Nanobody variants against the Ig-like domain of human SPEG neighbor protein

A lone tyrosine, set on a strand among acidic and hydrophobic neighbors, marked the site examined on the Ig-like domain of human SPEG neighbor protein. All structures and outcomes described here were computed by a structure prediction model, and none was tested experimentally.

Target sequence: PTKIQKGPDNTKARKGTTVTLTAEILGEPAPDVGWTKDGEDIEEDDRVFFEIGSTTTTLTIRRATPQDSGKYEVYVENSLGMDQSFARVD

Starting nanobody: QVQLVESGGALVQPGGSLRLSCAASGRTSSIHRIRWYRQAPGKEREWVAYIVLLFNVTIYEDSVKGRFTISRDDARNTVYLQMNSLKPEDTAVYYCAASDGLRPGAKTYWGQGTQVTVSS

Predicted complex (target, then binder):
Amino acid sequence: PTKIQKGPDNTKARKGTTVTLTAEILGEPAPDVGWTKDGEDIEEDDRVFFEIGSTTTTLTIRRATPQDSGKYEVYVENSLGMDQSFARVD
Amino acid sequence: QVQLVESGGALVQPGGSLRLSCAASGRTSSIHRIRWYRQAPGKEREWVAYIVLLFNVTIYEDSVKGRFTISRDDARNTVYLQMNSLKPEDTAVYYCAASDGLRPGAKTYWGQGTQVTVSS
Repeated sequence: PTKIQKGPDNTKARKGTTVTLTAEILGEPAPDVGWTKDGEDIEEDDRVFFEIGSTTTTLTIRRATPQDSGKYEVYVENSLGMDQSFARVD
Repeated sequence: QVQLVESGGALVQPGGSLRLSCAASGRTSSIHRIRWYRQAPGKEREWVAYIVLLFNVTIYEDSVKGRFTISRDDARNTVYLQMNSLKPEDTAVYYCAASDGLRPGAKTYWGQGTQVTVSS
């Protein structure tokens, strides 16, 4: 089964900076990972994207704007289970 | 293809209760998550709650936690949102949306919405 060992921390962002949210993840089989903002799945591009490592996943927001404020969710899922965690970006 | 139909919206007094339904038809075995959203006039749509069907896991937005409960009737392919202790700020059109995959970018299907009005 998969689990979020440590969810991302709440973060305050300054306009124009890079914001990162990092979660520590576990799971065998290696889980699928997704991120949402305010309940909607994030569509990746060159500004907002996430990376999935063996033990972590990181969402990166480049050139932050006020519209990036909100409630972010990371979820992990494999055939044996799922987990999720929330963090706020202000 | 999946179609969703919400029903059960009504005018209720503050403190009242209402149960909304999200009935799914079509290729319902592909549905992985059902999410409830709401949109009040002049505001952006906001997430309310969701259920991950395979694991029977329910997650709620903080402002509704303890007042709203998701349940399901698999024989009818229907997910319910039981809303208790309703407040005027719960007034909105409520939508359900279904995702048919495990990963971001899975296809999402939306219902038409049902109006909930909480007013004395």

Residues are numbered sequentially along each chain, not by an antibody scheme. Each variant was made from the running best and compared with it. At first that was the starting nanobody, which the model could not place reliably on the target.

1. Changing the binder's Arg33 to Tyr, in CDR1, ranked worse. Neither version had a dependable pose, so contacts could not explain the result. The edit removed a positive charge, which may have been a disadvantage against such an acidic surface.

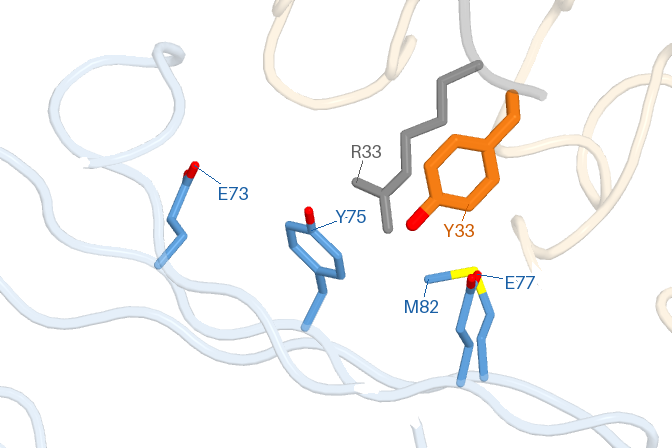
Arg33 to Tyr, with the old side chain in gray, the new one in orange, and target Glu73, Tyr75, Glu77 and Met82 in blue. The close-ups each come from a single predicted structure, whose polar contacts are dashed; the discussion ignores those that don't recur across predictions.

2. Arg33 to Trp, at the same CDR1 position, reduced predicted binding. The binder's placement remained uncertain. With both aromatic replacements falling behind arginine, a reasonable inference was that ring surface could not substitute for a flexible, positively charged side chain.

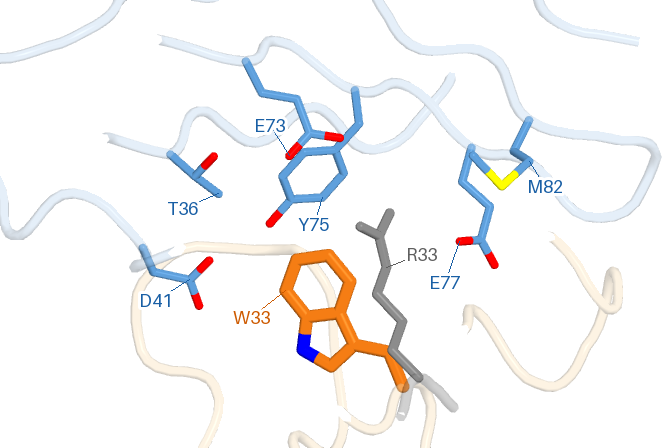
Arg33 to Trp, shown with target residues including Asp41, Glu73, Tyr75 and Glu77.

3. In CDR2, Phe55 to Arg made the nanobody less likely to bind, by the model. No trustworthy contacts were available before or after. Trading a hydrophobic ring for a cation suggested that positive charge was not useful at every position, despite the target's acidity.

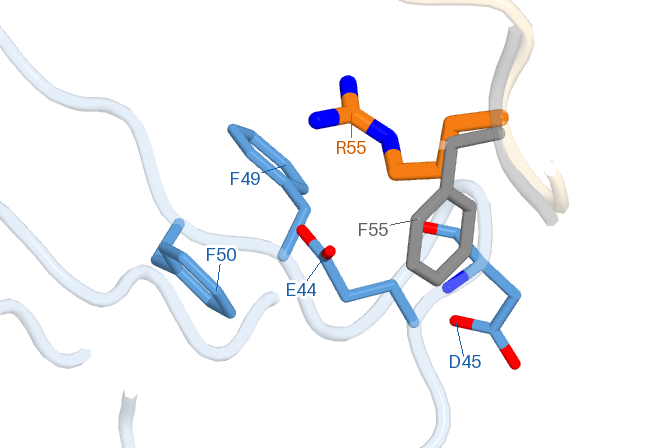
Phe55 to Arg, with the old binder laid onto the new pose, beside target Glu44, Asp45, Phe49 and Phe50.

4. The modelled interaction got weaker with the binder's Phe55 to Ser. Again the pose was unresolved. A small polar residue and a long charged one had now both lost to phenylalanine, pointing tentatively to a need for hydrophobic surface in this part of CDR2.

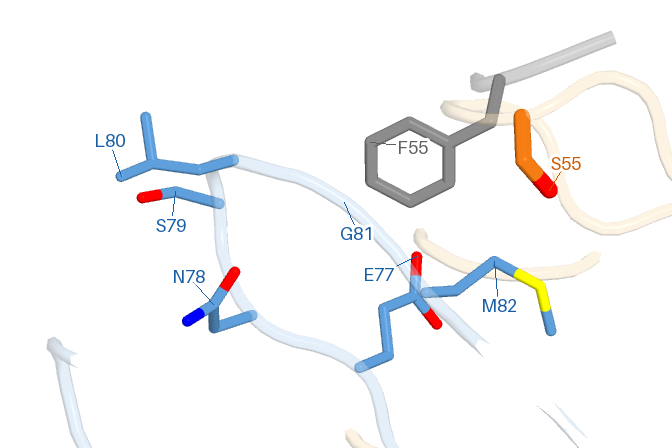
Phe55 to Ser, shown with the target stretch from Glu77 to Met82.

5. His32 to Asn, in CDR1, ranked worse. Asparagine retained hydrogen-bonding groups but gave up the imidazole ring. Since the model settled on no pose for either design, the structural cause remained unknown.

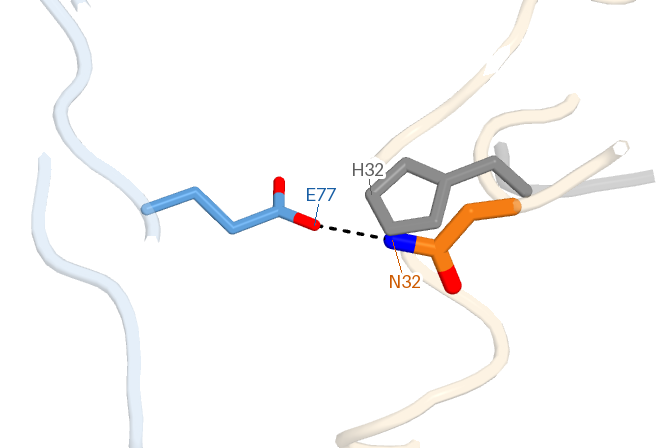
His32 to Asn, shown with target Glu77.

6. Leu102 to Ile, in CDR3, left predicted binding essentially unchanged. This variant did have a credible pose, in which Ile102 lay against target Asp32, Tyr75 and Glu77 and made a backbone hydrogen bond to Tyr75. Moving the side-chain branch brought no clear gain in rank, however, and the starting design remained the running best.

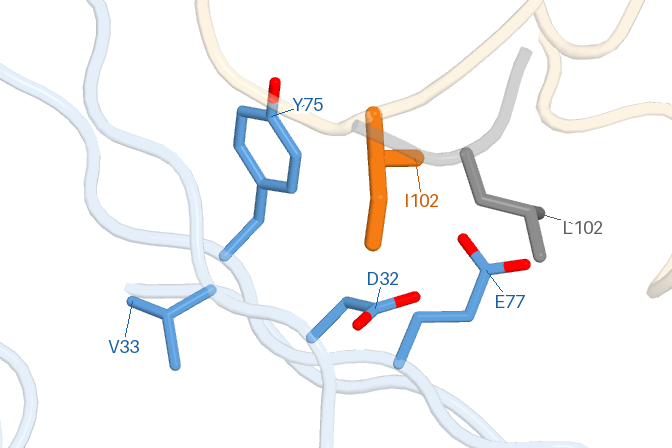
Leu102 to Ile, shown with target Asp32, Val33, Tyr75 and Glu77.

7. With Tyr50 to Lys in CDR2, the nanobody was expected to be a weaker binder. There was no reliable placement from which to read a cause. As at binder position 55, exchanging an aromatic residue for a positive one did not help.

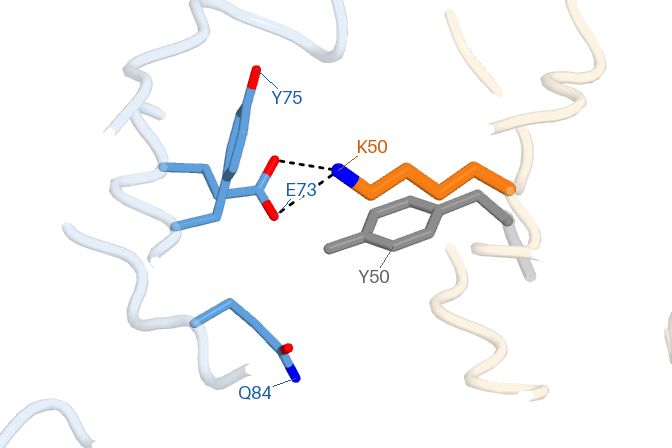
Tyr50 to Lys, shown with target Glu73, Tyr75 and Gln84.

8. Arg103 to Gly, in CDR3, ranked better and became the running best. The previously uncertain binder now took a defined position, with the Gly103 backbone hydrogen bonded to target Tyr75. Glycine lacks a side chain and permits unusual backbone angles, so it plausibly let the loop approach the tyrosine more closely. That benefit apparently outweighed the loss of a positive charge.

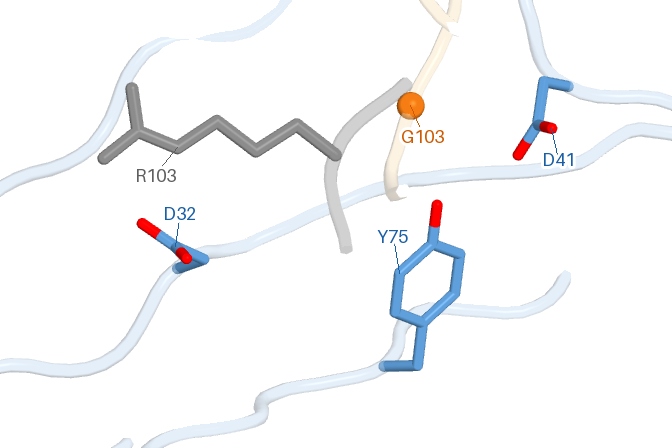
Arg103 to Gly, shown with target Asp32, Asp41 and Tyr75.

9. Predicted binding was sharply reduced by Ile59 to Leu in CDR2. Ile59 had rested against target Gln84 and Phe86, whereas the leucine variant could no longer be placed with confidence. The two residues are isomers, which implicated shape: isoleucine branches at the beta carbon, next to the backbone, and leucine one carbon farther out.

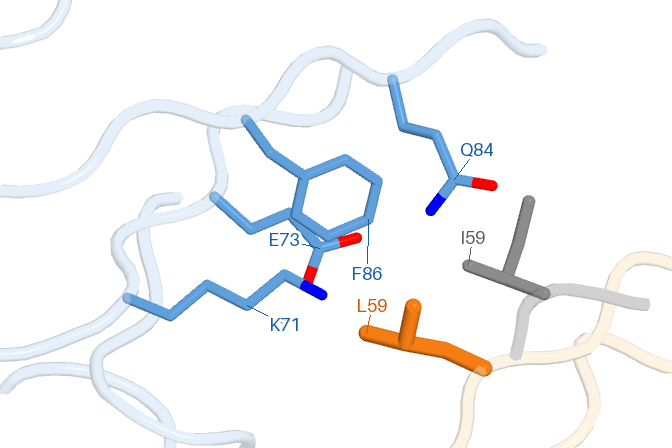
Ile59 to Leu, shown with target Lys71, Glu73, Gln84 and Phe86.

10. Ile31 to Leu, in CDR1, ranked about the same and was not kept. Neither side chain made a persistent contact with the target. The exchange that had been so costly at binder position 59 was probably tolerated here because it had no target surface to fit.

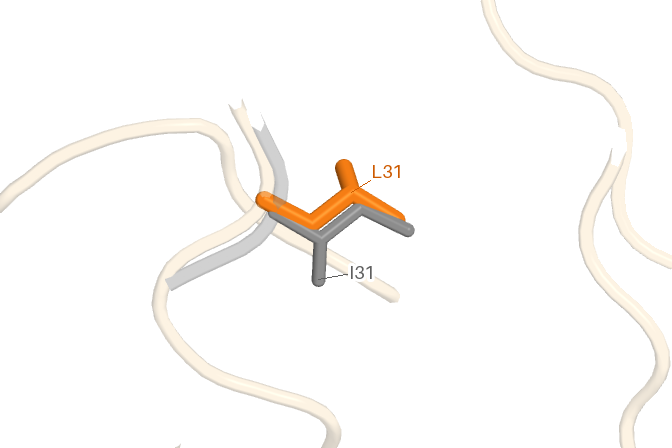
Ile31 to Leu, with no target residue near enough to be drawn.

11. Ile59 to Val in CDR2 and Pro104 to Arg in CDR3 together made the modelled interaction much stronger, and both were carried forward. Val59 stayed against target Phe86 but no longer reached Gln84. Pro104 had lain against target Ile42 and Glu43; Arg104 instead lay along Glu44 and Phe50, forming a salt bridge with Glu44 and a hydrogen bond to the Phe50 backbone. Elsewhere, binder Tyr37 gained contact with target Glu40, while binder His32, Phe55 and Glu61 lost their respective links to target Glu77, Ser79 and Lys71. Arginine's reach and charge suited the acidic loop, but neither edit was tested alone, so the gain belonged to the pair.

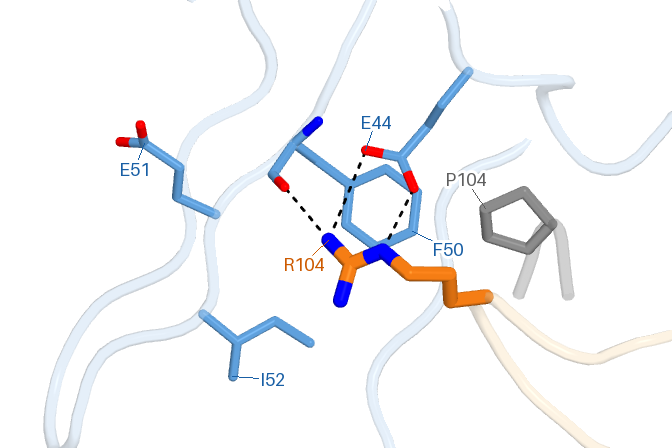
Pro104 to Arg, with the old binder laid onto the new pose, beside target Glu44, Phe50, Glu51 and Ile52.

12. The variant combining Arg35 to Lys in CDR1 with Arg104 to Tyr in CDR3 ranked worse. Lys35 preserved the salt bridge to target Asp41 and added a hydrogen bond to the Gly39 backbone, although binder Tyr37 stopped packing against that glycine. Tyr104 left target Glu44 and Phe50 for Asp41, Ile42 and Glu43, hydrogen bonding to the last. Losing the Glu44 salt bridge was a plausible cost, but the effects of the two edits could not be separated.

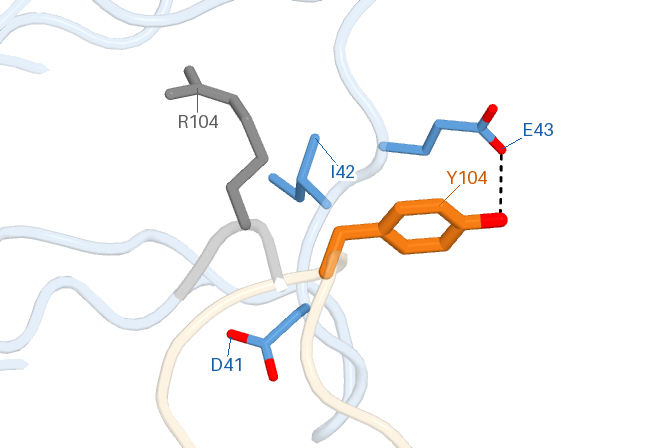
Arg104 to Tyr, with the old binder laid onto the new pose, beside target Asp41, Ile42 and Glu43.

13. Gly103 to Arg and Ala106 to Gly, both in CDR3, made binding far less likely, by the model. Arg103 packed against target Asp32 and formed a salt bridge with it, but the backbone hydrogen bond to Tyr75 disappeared. Ala106 had only grazed target Asp41, and Gly106 made no lasting contact. The result agreed with the preference for Gly103 in variant 8, although added flexibility at position 106 may also have contributed.

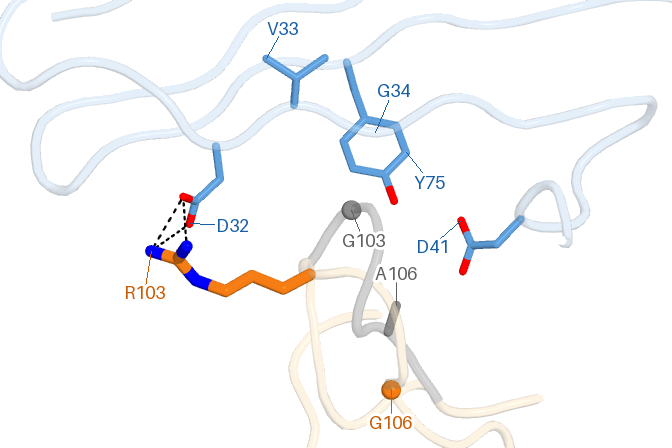
Gly103 to Arg and Ala106 to Gly, shown with target Asp32, Val33, Gly34, Asp41 and Tyr75.

14. Arg35 to Asn, in CDR1, ranked far worse. The salt bridge to target Asp41 gave way to a marginal contact with Gly39. Binder Arg33 also lost its salt bridge to target Glu77, which took a hydrogen bond from binder His32 instead. A short, neutral amide could not replace the charge pairing, and the disturbance appeared to spread along CDR1.

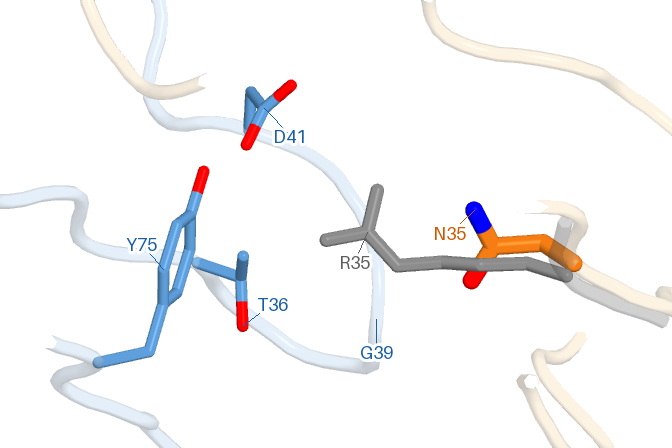
Arg35 to Asn, shown with target Thr36, Gly39, Asp41 and Tyr75.

15. Val59 to Leu, in CDR2, gave what was expected to be a much weaker binder. Leu59 met target Gln84 in place of Phe86, and the binder moved on the target. Binder Arg33 switched its salt bridge from Glu77 to Glu73, Arg35 lost its bridge to Asp41, and Tyr37 lost its hydrogen bond to the target's Gly39 backbone. Leucine had now fallen well behind both isoleucine and valine, strengthening the inference that beta branching here helped hold the interface in register.

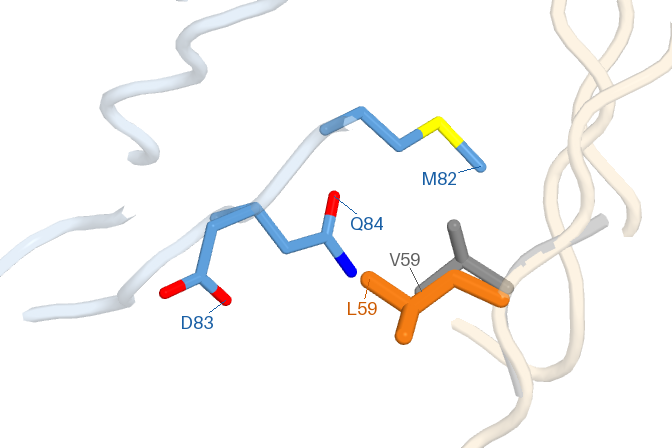
Val59 to Leu, with the old binder laid onto the new pose, beside target Met82, Asp83 and Gln84.

16. Ser99 to Leu, in CDR3, improved predicted binding and was carried forward. Ser99 had just brushed target Asp41, and Leu99 made similarly light contact with Asp41 and Tyr75. The clearer gains lay elsewhere: binder Phe55 regained target Ser79, and framework Trp110 settled against target Glu40. Leucine's own contacts explained little, so its bulk may have acted indirectly by supporting the base of CDR3.

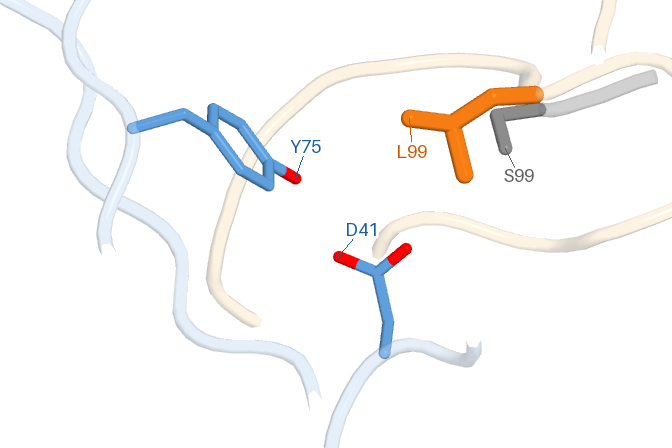
Ser99 to Leu, shown with target Asp41 and Tyr75.

17. With Phe55 to Leu in CDR2, the modelled interaction got much weaker. The ring had covered target Glu77, Ser79, Leu80, Gly81 and Met82, while leucine reached only Gly81 and Met82. Binder Tyr37, Tyr50 and Val59 also lost their packing against target Glu40, Glu73 and Phe86, respectively, and a new hydrogen bond from Tyr50 to target Gln84 did not compensate. Together with the arginine and serine variants, this suggested that the target's turn needed a broad ring as well as hydrophobicity.

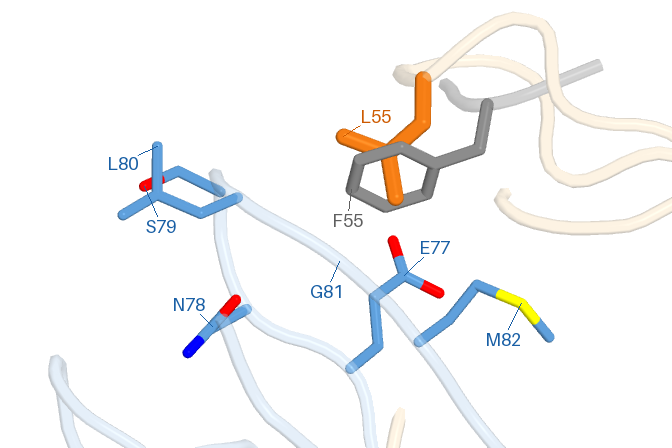
Phe55 to Leu, shown with the target stretch from Glu77 to Met82.

18. Leu54 to Glu, in CDR2, ranked worse. Leu54 had skimmed target Glu77, Asn78 and Ser79. Glu54 held no consistent contact, and the neighboring Phe55 lost touch with target Ser79. Repulsion from Glu77 may have pushed this edge of the binder's loop away, making even a lightly engaged position sensitive to charge.

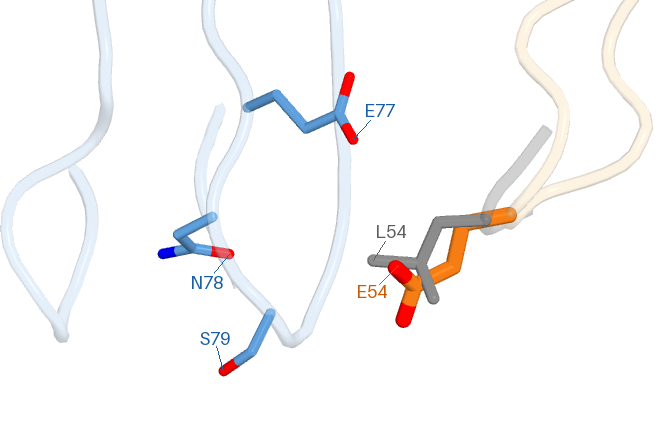
Leu54 to Glu, shown with target Glu77, Asn78 and Ser79.

19. Arg35 to His in CDR1, paired with Gly103 to Gln in CDR3, greatly reduced predicted binding. The original residues had supplied the salt bridge to target Asp41 and the backbone hydrogen bond to Tyr75; after the edits, the model found no reliable pose. Histidine is short and mostly neutral, and glutamine restored bulk where glycine had been favored, so either or both could have been responsible.

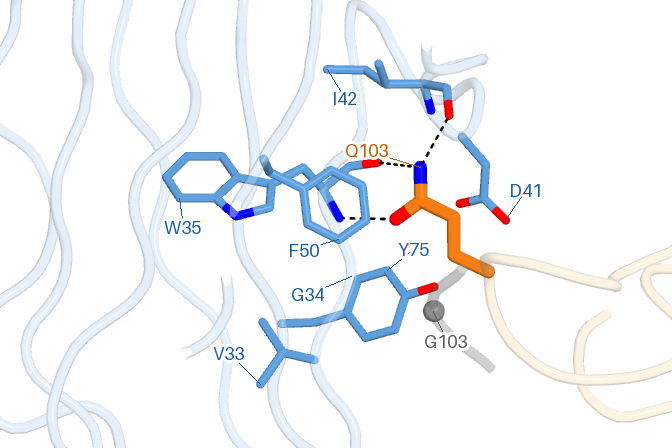
Gly103 to Gln, shown with target residues including Val33, Gly34, Trp35 and Tyr75.

The best design overall was variant 16, which ranked far better than the start and had a confidently predicted interface. It carried Ile59 to Val, Ser99 to Leu, Arg103 to Gly and Pro104 to Arg.

Final nanobody: QVQLVESGGALVQPGGSLRLSCAASGRTSSIHRIRWYRQAPGKEREWVAYIVLLFNVTVYEDSVKGRFTISRDDARNTVYLQMNSLKPEDTAVYYCAALDGLGRGAKTYWGQGTQVTVSS

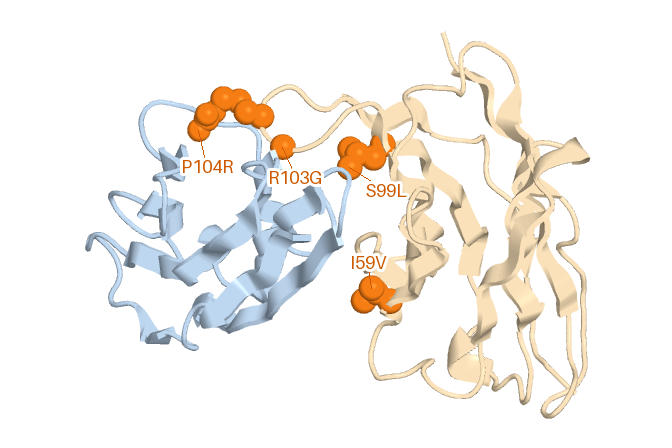
The whole final complex, with the target in pale blue, the binder in pale orange and the side chains that differ from the start as orange spheres.

The predictions favored long, positive side chains placed opposite particular target acids: binder Arg33 with Glu77, Arg35 with Asp41, and Arg104 with Glu44, though position 104 was only edited in pairs. Around target Tyr75, they favored Gly103 for its backbone hydrogen bond, Leu or Ile at binder position 102, and Leu over Ser at 99.

On the more hydrophobic side, the model preferred Phe55 across the target's Glu77 to Met82 turn, and a beta-branched Val or Ile at binder position 59 against target Phe86. Binder Tyr50, preferred over lysine, packed and hydrogen bonded with target Glu73. Other binder contacts were never varied: Val52 and Val57 met target Met82, framework Tyr37, Arg45 and Trp110 engaged the loop containing Glu40, and Trp47 spanned Gly39 and Phe86.

The predictions argued against aromatic residues at binder position 33, a short neutral residue at 35, an acid at 54, loss of the ring at 55, leucine at 59 and a long side chain at 103. They also disfavored adding positive charge at 50, 55 or 103: even on this acidic target, a cation needed both a partner and a shape that fit.